Target, SLH domain-containing protein from Clostridia: MGITGGIGNNMYAPDKEITRQEMFTLLYNALEVIDRLPEGTSGKPLSTFSDADRIASWAKDAMALMTETGTISGNGGKLFPANTITRAEMAQVLYNLLVK

Starting binder: MSREEIERRIDALFGMFAFFLEIVVELDPDAAEDRRELAEARGDRERYRETVLRVADELIERRRREGRDSVLYRLLRAMFEELQRMQ

Modelled complex:
Amino acid sequence: MGITGGIGNNMYAPDKEITRQEMFTLLYNALEVIDRLPEGTSGKPLSTFSDADRIASWAKDAMALMTETGTISGNGGKLFPANTITRAEMAQVLYNLLVK
Amino acid sequence: MSREEIERRIDALFGMFAFFLEIVVELDPDAAEDRRELAEARGDRERYRETVLRVADELIERRRREGRDSVLYRLLRAMFEELQRMQ
Repeated sequence: MGITGGIGNNMYAPDKEITRQEMFTLLYNALEVIDRLPEGTSGKPLSTFSDADRIASWAKDAMALMTETGTISGNGGKLFPANTITRAEMAQVLYNLLVK
Repeated sequence: MSREEIERRIDALFGMFAFFLEIVVELDPDAAEDRRELAEARGDRERYRETVLRVADELIERRRREGRDSVLYRLLRAMFEELQRMQ
């Protein structure tokens, strides 16, 4: 059974393709519940990213906070909100939140 | 919202939670058994779902009792509670 790593069946979720904006919205909501939303403006306003208009309306607050606080930085002036999040990216984001 | 839409949203939330849980157990050197249980359940949709919910519940409580209720585990608990509220 040791199968295809990252298989796309719903193996019952670890193989589900989760977009960056979906995961960051969940994370934002959880951080709000525990009163640990990141603060500061060391990052960039959402409007500076050329793909900001591709962010779903339900993800705008989360993406804005994450970029404005420098929790995520994008790449090449873009945030890629619909791209699938990787484990490495999520681990980096958690490191950024927990070290600060 | 229709029943099918609700079920799809619950499945999506479950998927995001399971993804987060698997990262948490990878990052915690003391969670090797939890990691093994999740790995053993990955062949079966219903078994994996049951295992994720049980491991999450037990791990969150265990770390709280041990005085290791770090920000990471408080995040995990908040996500778990949201998932439970929708189920």

Nothing here has been assayed; every structure and every effect on binding is a model's prediction.

## Candidate 1: Glu22 and Asp44

In the starting binder, which serves as the current lead, glutamate 22 changes to histidine and aspartate 44 to tyrosine. Predicted affinity falls sharply. Glu22, on helix 1, originally grazes the target's Arg87, while the loop residue Asp44 has no steady partner. The variant cannot be placed reliably on the target, so neither substitution can be singled out, and both are dropped.

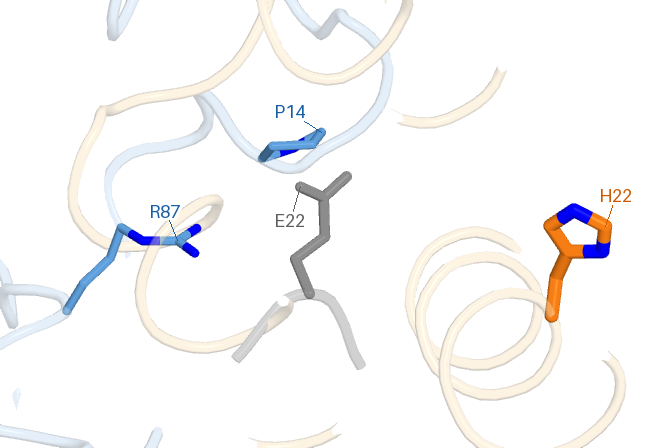
Glutamate 22 to histidine, overlaid on the lead's pose near target Pro14 and Arg87, with the old side chain gray, the new one orange and target residues blue. Here and below, any dashes link polar atoms that lie close in one sampled model; only those that persist from model to model count as bonds in the text.

## Candidate 2: Phe19 and Arg45

Changing phenylalanine 19 to tryptophan and arginine 45 to leucine is likely a major setback. Phe19, on helix 1, nestles among the target's Ile18, Met23, Ile85, Thr86, Arg87 and Met90. Tryptophan loses Ile18 and the binder shifts, while Leu45, on helix 3, keeps the arginine's contact with target Tyr12. The larger ring may fit poorly, though the pairing obscures the cause. Neither is kept.

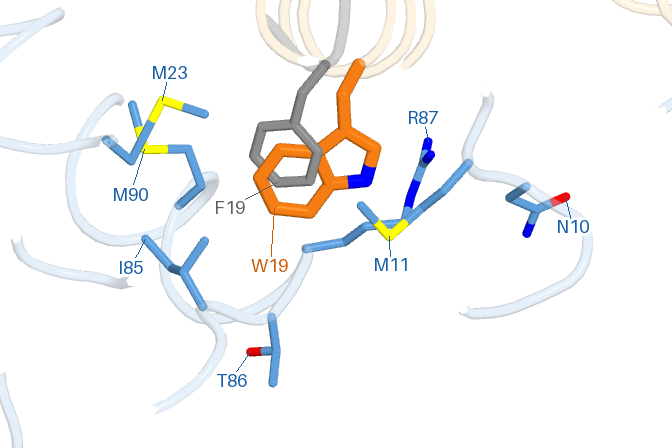
Phenylalanine 19 to tryptophan, with target Met23, Ile85, Thr86, Arg87 and Met90.

## Candidate 3: Phe14 and Ala78

With phenylalanine 14 changed to tyrosine and alanine 78 to isoleucine, binding probably deteriorates badly. Neither ring at position 14, on helix 1, holds a steady target contact. On helix 4, Ile78 adds the target's Ile34 to alanine's partners, Ala30 and Val33, and binder Leu72 gains target Leu94. These added contacts do not explain the decline. The lead stands.

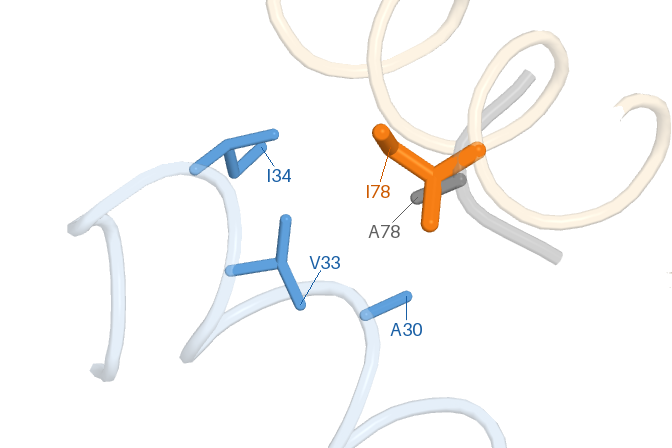
Alanine 78 to isoleucine, with target Ala30, Val33 and Ile34.

## Candidate 4: Phe19

The phenylalanine 19 to isoleucine variant has much lower computed affinity and is set aside. No dependable bound arrangement emerges. A shorter, branched side chain presumably cannot fill the space that the flat ring occupies among target Met23, Ile85 and Met90.

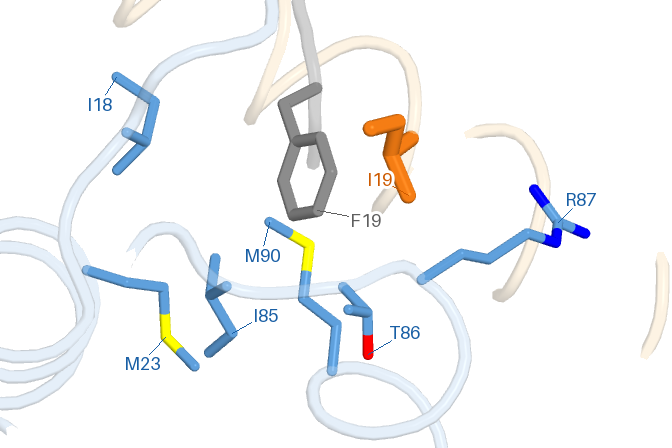
Phenylalanine 19 to isoleucine, with target Ile18, Met23, Ile85 and Met90.

## Candidate 5: Phe19

Phenylalanine 19 to tyrosine is likely a severe setback, and it leaves the binder's placement uncertain. Tyrosine adds only a hydroxyl, which suggests that the largely nonpolar pocket lacks either room or a hydrogen-bond partner for it. Phe19 stays.

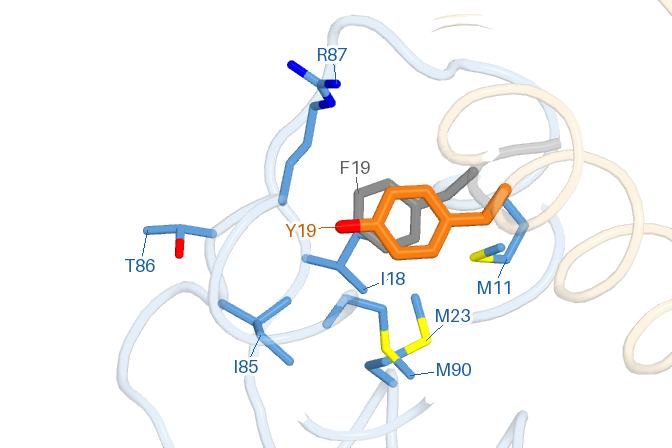
Phenylalanine 19 to tyrosine, with target Ile18, Met23, Ile85 and Met90.

## Candidate 6: Gly15

When glycine 15 changes to methionine, binding probably weakens greatly. Gly15, on helix 1, just brushes the target's Ala13 and Ile18, and the variant has no trustworthy pose. The helix may pass too close to the target here to admit a long side chain. Glycine is retained.

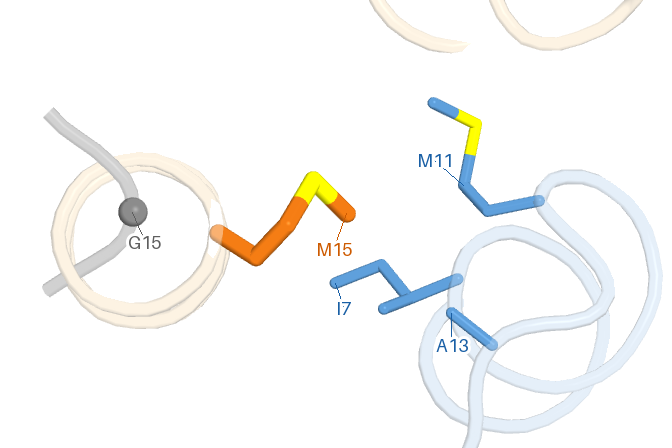
Glycine 15 to methionine, with target Ile7, Met11 and Ala13.

## Candidate 7: Phe14 and Glu22

Changing phenylalanine 14 to glycine and glutamate 22 to aspartate lowers predicted affinity. Asp22 forms a salt bridge with target Arg87, which glutamate only grazes. The binder shifts, its Gly14 skims target Met11 and Tyr12, and its Arg49 also reaches Tyr12. Glycine's tendency to loosen a helix may outweigh these gains, but neither substitution is isolated. Both are discarded.

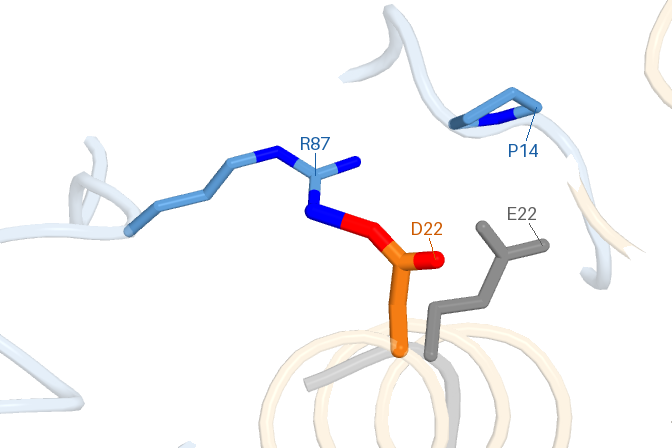
Glutamate 22 to aspartate, with target Pro14 and Arg87.

## Candidate 8: Asp44 and Ala78

Aspartate 44 to leucine with alanine 78 to glycine is likely a large step backward. The model finds no convincing complex. Glycine removes the methyl group that rests on target Ala30 and Val33, while leucine makes a loop position hydrophobic where there is no steady target partner. Either could be costly, and the lead is unchanged.

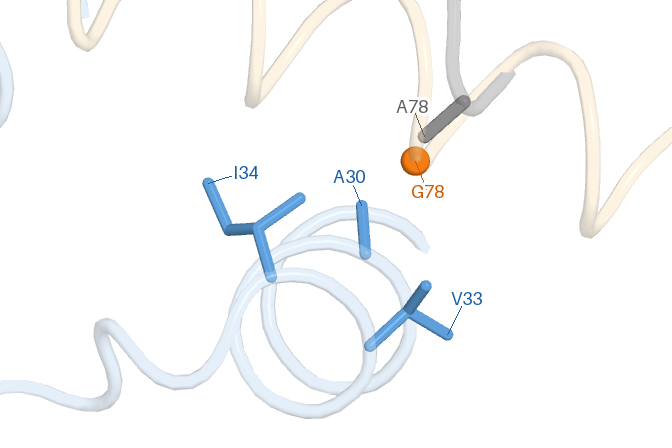
Alanine 78 to glycine, with target Ala30, Val33 and Ile34.

## Candidate 9: Phe19

For phenylalanine 19 to tryptophan alone, binding probably deteriorates steeply. The new ring keeps all of phenylalanine's partners, but the binder moves: its Leu27 gains target Leu94, its Tyr48 loses target Tyr12, and its Arg42 nears the target's similarly charged Arg87. The pocket seems to accept the extra bulk only by displacing the binder, so Phe19 remains.

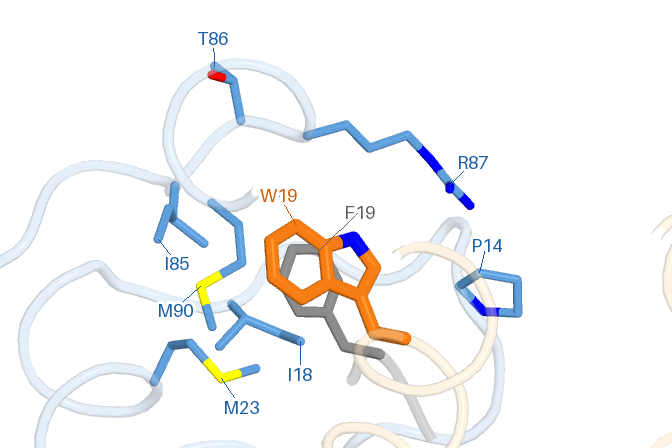
Phenylalanine 19 to tryptophan, with target Ile18, Met23, Ile85, Arg87 and Met90.

## Candidate 10: Leu72

The leucine 72 to arginine variant's modelled affinity decreases. This helix 4 position still touches target Leu98, but the pose changes. Binder Phe19 trades target Ile18 and Met23 for Ala91, binder Met16 trades target Glu22 for Met90, and binder Ala12 picks up target Ile18. A charge on this nonpolar patch plausibly unsettles the wider fit. Leucine stays.

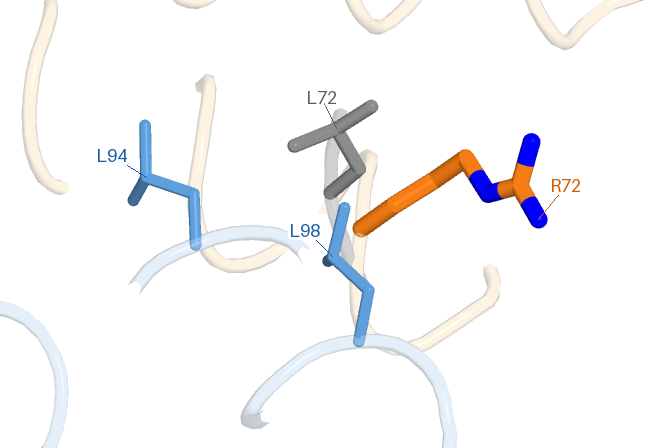
Leucine 72 to arginine, with target Leu94 and Leu98.

## Candidate 11: Phe20 and Asp30

Changing phenylalanine 20 to leucine and aspartate 30 to glutamate is likely a serious setback. Phe20, on helix 1, lies against target Met23, Met90 and Leu94, whereas the binder's loop residue Asp30 makes no lasting contact. Loss of the ring is the more natural suspect, though two changes and an unresolved pose cannot establish it. Neither carries forward.

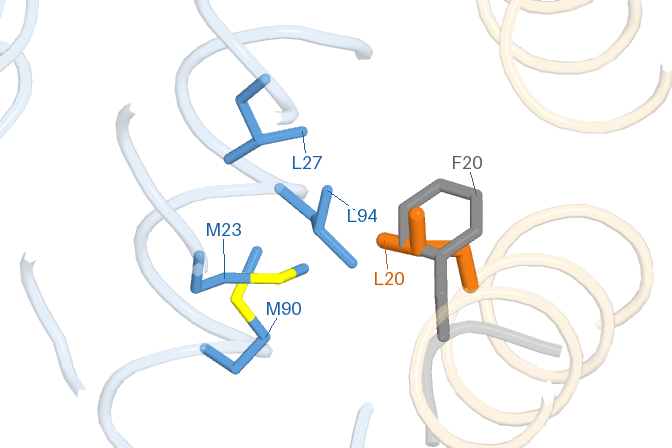
Phenylalanine 20 to leucine, with target Met23, Leu27, Met90 and Leu94.

## Candidate 12: Glu22 and Tyr48

With glutamate 22 changed to lysine and tyrosine 48 to valine, binding probably suffers heavily. The variant has no well-defined placement. Lysine could repel target Arg87, and valine removes the helix 3 ring that covers target Tyr12 and Pro14. Either or both may matter, and the lead holds.

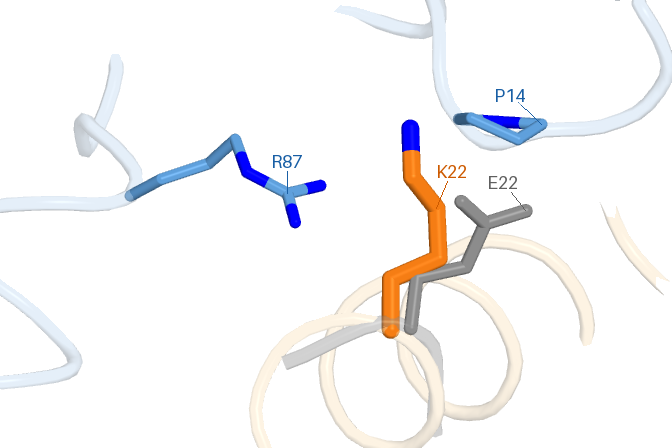
Glutamate 22 to lysine, overlaid on the lead's pose, with target Pro14 and Arg87.

## Candidate 13: Phe14

Phenylalanine 14 to valine reduces expected affinity. Neither side chain touches the target steadily, yet the binder shifts, and its Leu13 and Met16 both lose target Leu26. Phe14 may help position helix 1 indirectly, a reading consistent with the tyrosine and glycine candidates. Valine is not adopted.

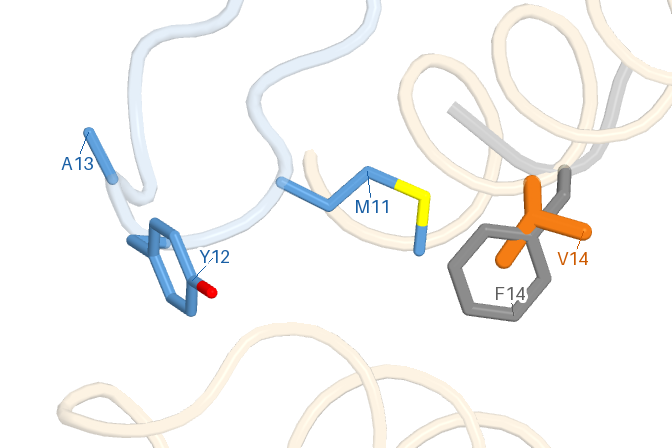
Phenylalanine 14 to valine, with target Met11, Tyr12 and Ala13.

## Candidate 14: Val71

Valine 71 to leucine is likely an improvement. At this helix 4 position valine meets only the target's Leu98, whereas leucine also reaches its Arg36 and Leu97, and binder Leu72 gains target Leu94. The longer nonpolar side chain appears to cover surface that valine cannot reach. This candidate becomes the current lead.

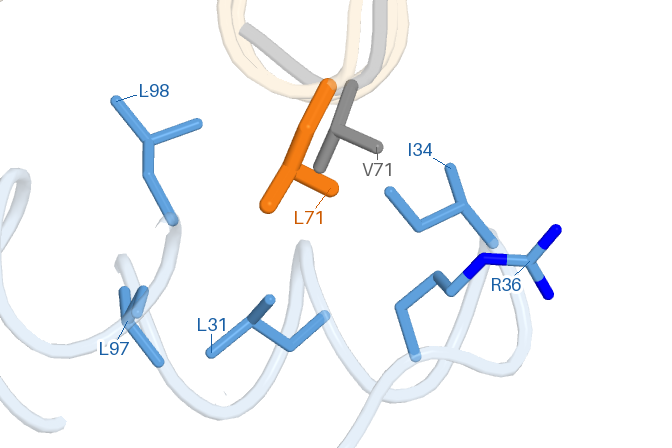
Valine 71 to leucine, with target Arg36, Leu97 and Leu98.

## Candidate 15: Met16 and Glu82

When methionine 16 changes to serine and glutamate 82 to glutamine, binding probably improves. On helix 1, Ser16 keeps target Met23 and Leu26 but gives up target Ile18 and Glu22, and binder Phe19 also loses Ile18. On helix 4, Gln82 hydrogen-bonds to target Asn29, where glutamate has no steady partner. The new bond, relief of crowding at position 16, or both may account for the gain. The pair joins Leu71 in the current lead.

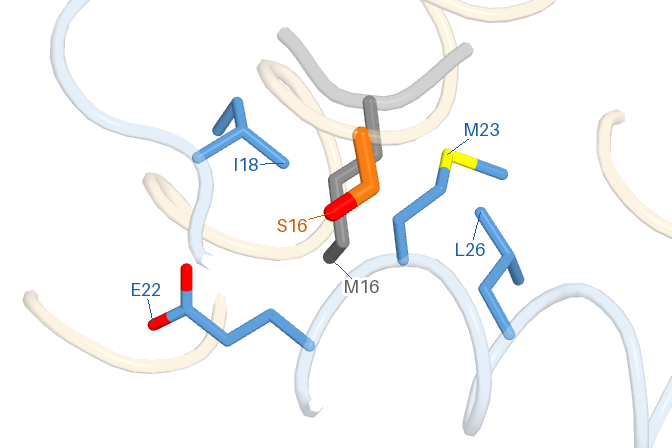
Methionine 16 to serine, with target Ile18, Glu22, Met23 and Leu26.

## Candidate 16: Leu71 and Leu75

Changing leucine 71 to glycine and leucine 75 to glutamate cuts predicted affinity drastically, leaving no credible pose. In the lead, Leu71 touches target Arg36 and Leu98, and Leu75 sits among target Leu27, Ala30, Leu31 and Ile34. Removing one side chain and charging the other presumably dismantles this hydrophobic packing. Both leucines stay.

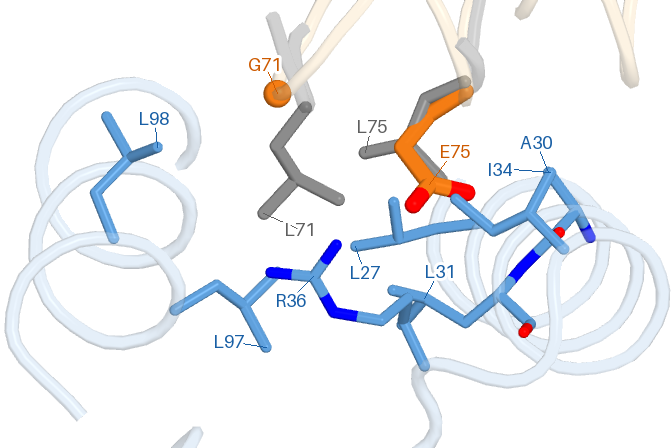
Leucine 75 to glutamate and leucine 71 to glycine, overlaid on the lead's pose, with target Leu27, Ala30, Leu31, Ile34, Arg36 and Leu98.

## Candidate 17: Tyr48

Tyrosine 48 to phenylalanine is likely a wash. The ring still rests on target Pro14 but loses target Tyr12, suggesting that neither that contact nor the hydroxyl contributes much. The lead keeps tyrosine.

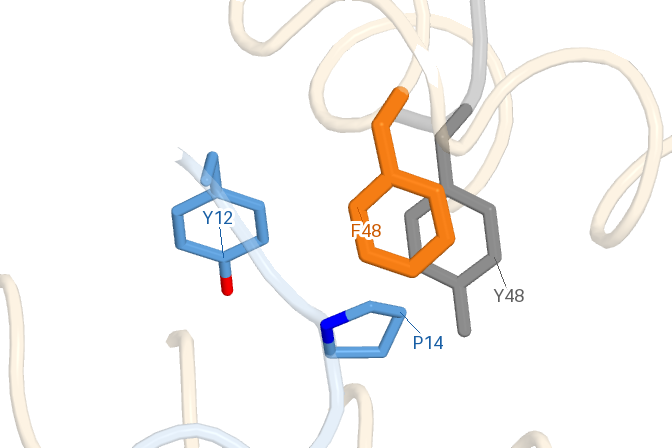
Tyrosine 48 to phenylalanine, with target Tyr12 and Pro14.

## Candidate 18: Arg45

For the arginine 45 to serine variant, binding probably persists about unchanged. Arginine's packing against target Tyr12 gives way to glancing contact with target Ala13 and Pro14. Neither length nor charge seems essential here, and the lead remains as it is.

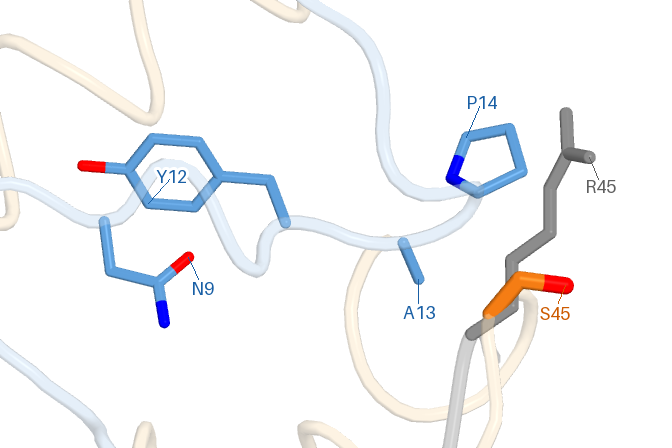
Arginine 45 to serine, with target Tyr12, Ala13 and Pro14.

## Candidate 19: Arg45 and Leu71

With arginine 45 changed to alanine and leucine 71 to isoleucine, computed affinity is roughly maintained. Ala45 touches target Met11 instead of Tyr12, while Ile71 keeps target Arg36 and Leu98 and adds Ile34. Both appear tolerated, although offsetting effects cannot be excluded. Neither is carried forward.

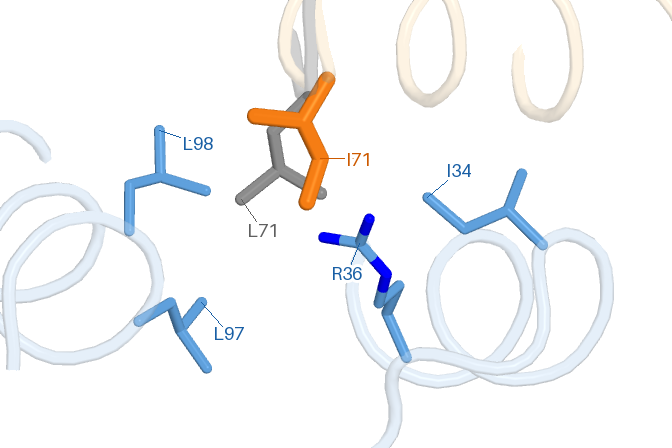
Leucine 71 to isoleucine, with target Ile34, Arg36, Leu97 and Leu98.

## The final design

The best design overall is candidate 15, which carries valine 71 to leucine, methionine 16 to serine and glutamate 82 to glutamine. It is predicted to bind far better than the starting binder, and its interface is modelled with confidence.

Final binder: MSREEIERRIDALFGSFAFFLEIVVELDPDAAEDRRELAEARGDRERYRETVLRVADELIERRRREGRDSLLYRLLRAMFEQLQRMQ

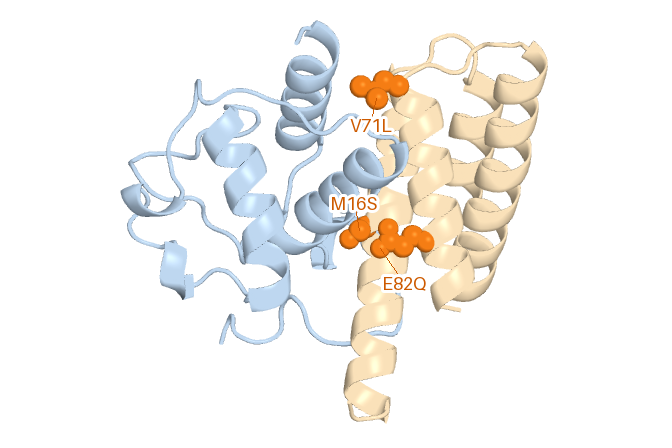
The whole final complex, with the target pale blue, the binder pale orange and side chains that differ from the start as orange spheres.

## What the target wants

The predictions favor a closely fitted hydrophobic face formed by the binder's helices 1 and 4. On helix 1, they prefer phenylalanine at position 19, against target Met23, Ile85 and Met90, to isoleucine, tyrosine or tryptophan. They also support keeping Phe14, Gly15 and, on less direct evidence, Phe20.

On helix 4, they favor leucine, or perhaps isoleucine, at position 71 to reach target Arg36 and Leu98, along with leucines at 72 and 75 and alanine at 78, though positions 75 and 78 are tested only in pairs. A small serine at 16 and a glutamine at 82, hydrogen-bonded to target Asn29, are favored as a combination. Helix 3 is more forgiving, accepting small residues at 45 and phenylalanine at 48.

The predictions discourage charges in the nonpolar patch under helix 4, extra bulk at positions 15 and 19, and new glycines in the binding helices, although those glycines always come with another substitution. Added contacts alone are a poor guide, since every candidate seen to shift the pose is expected to bind less well, even when it gains new partners.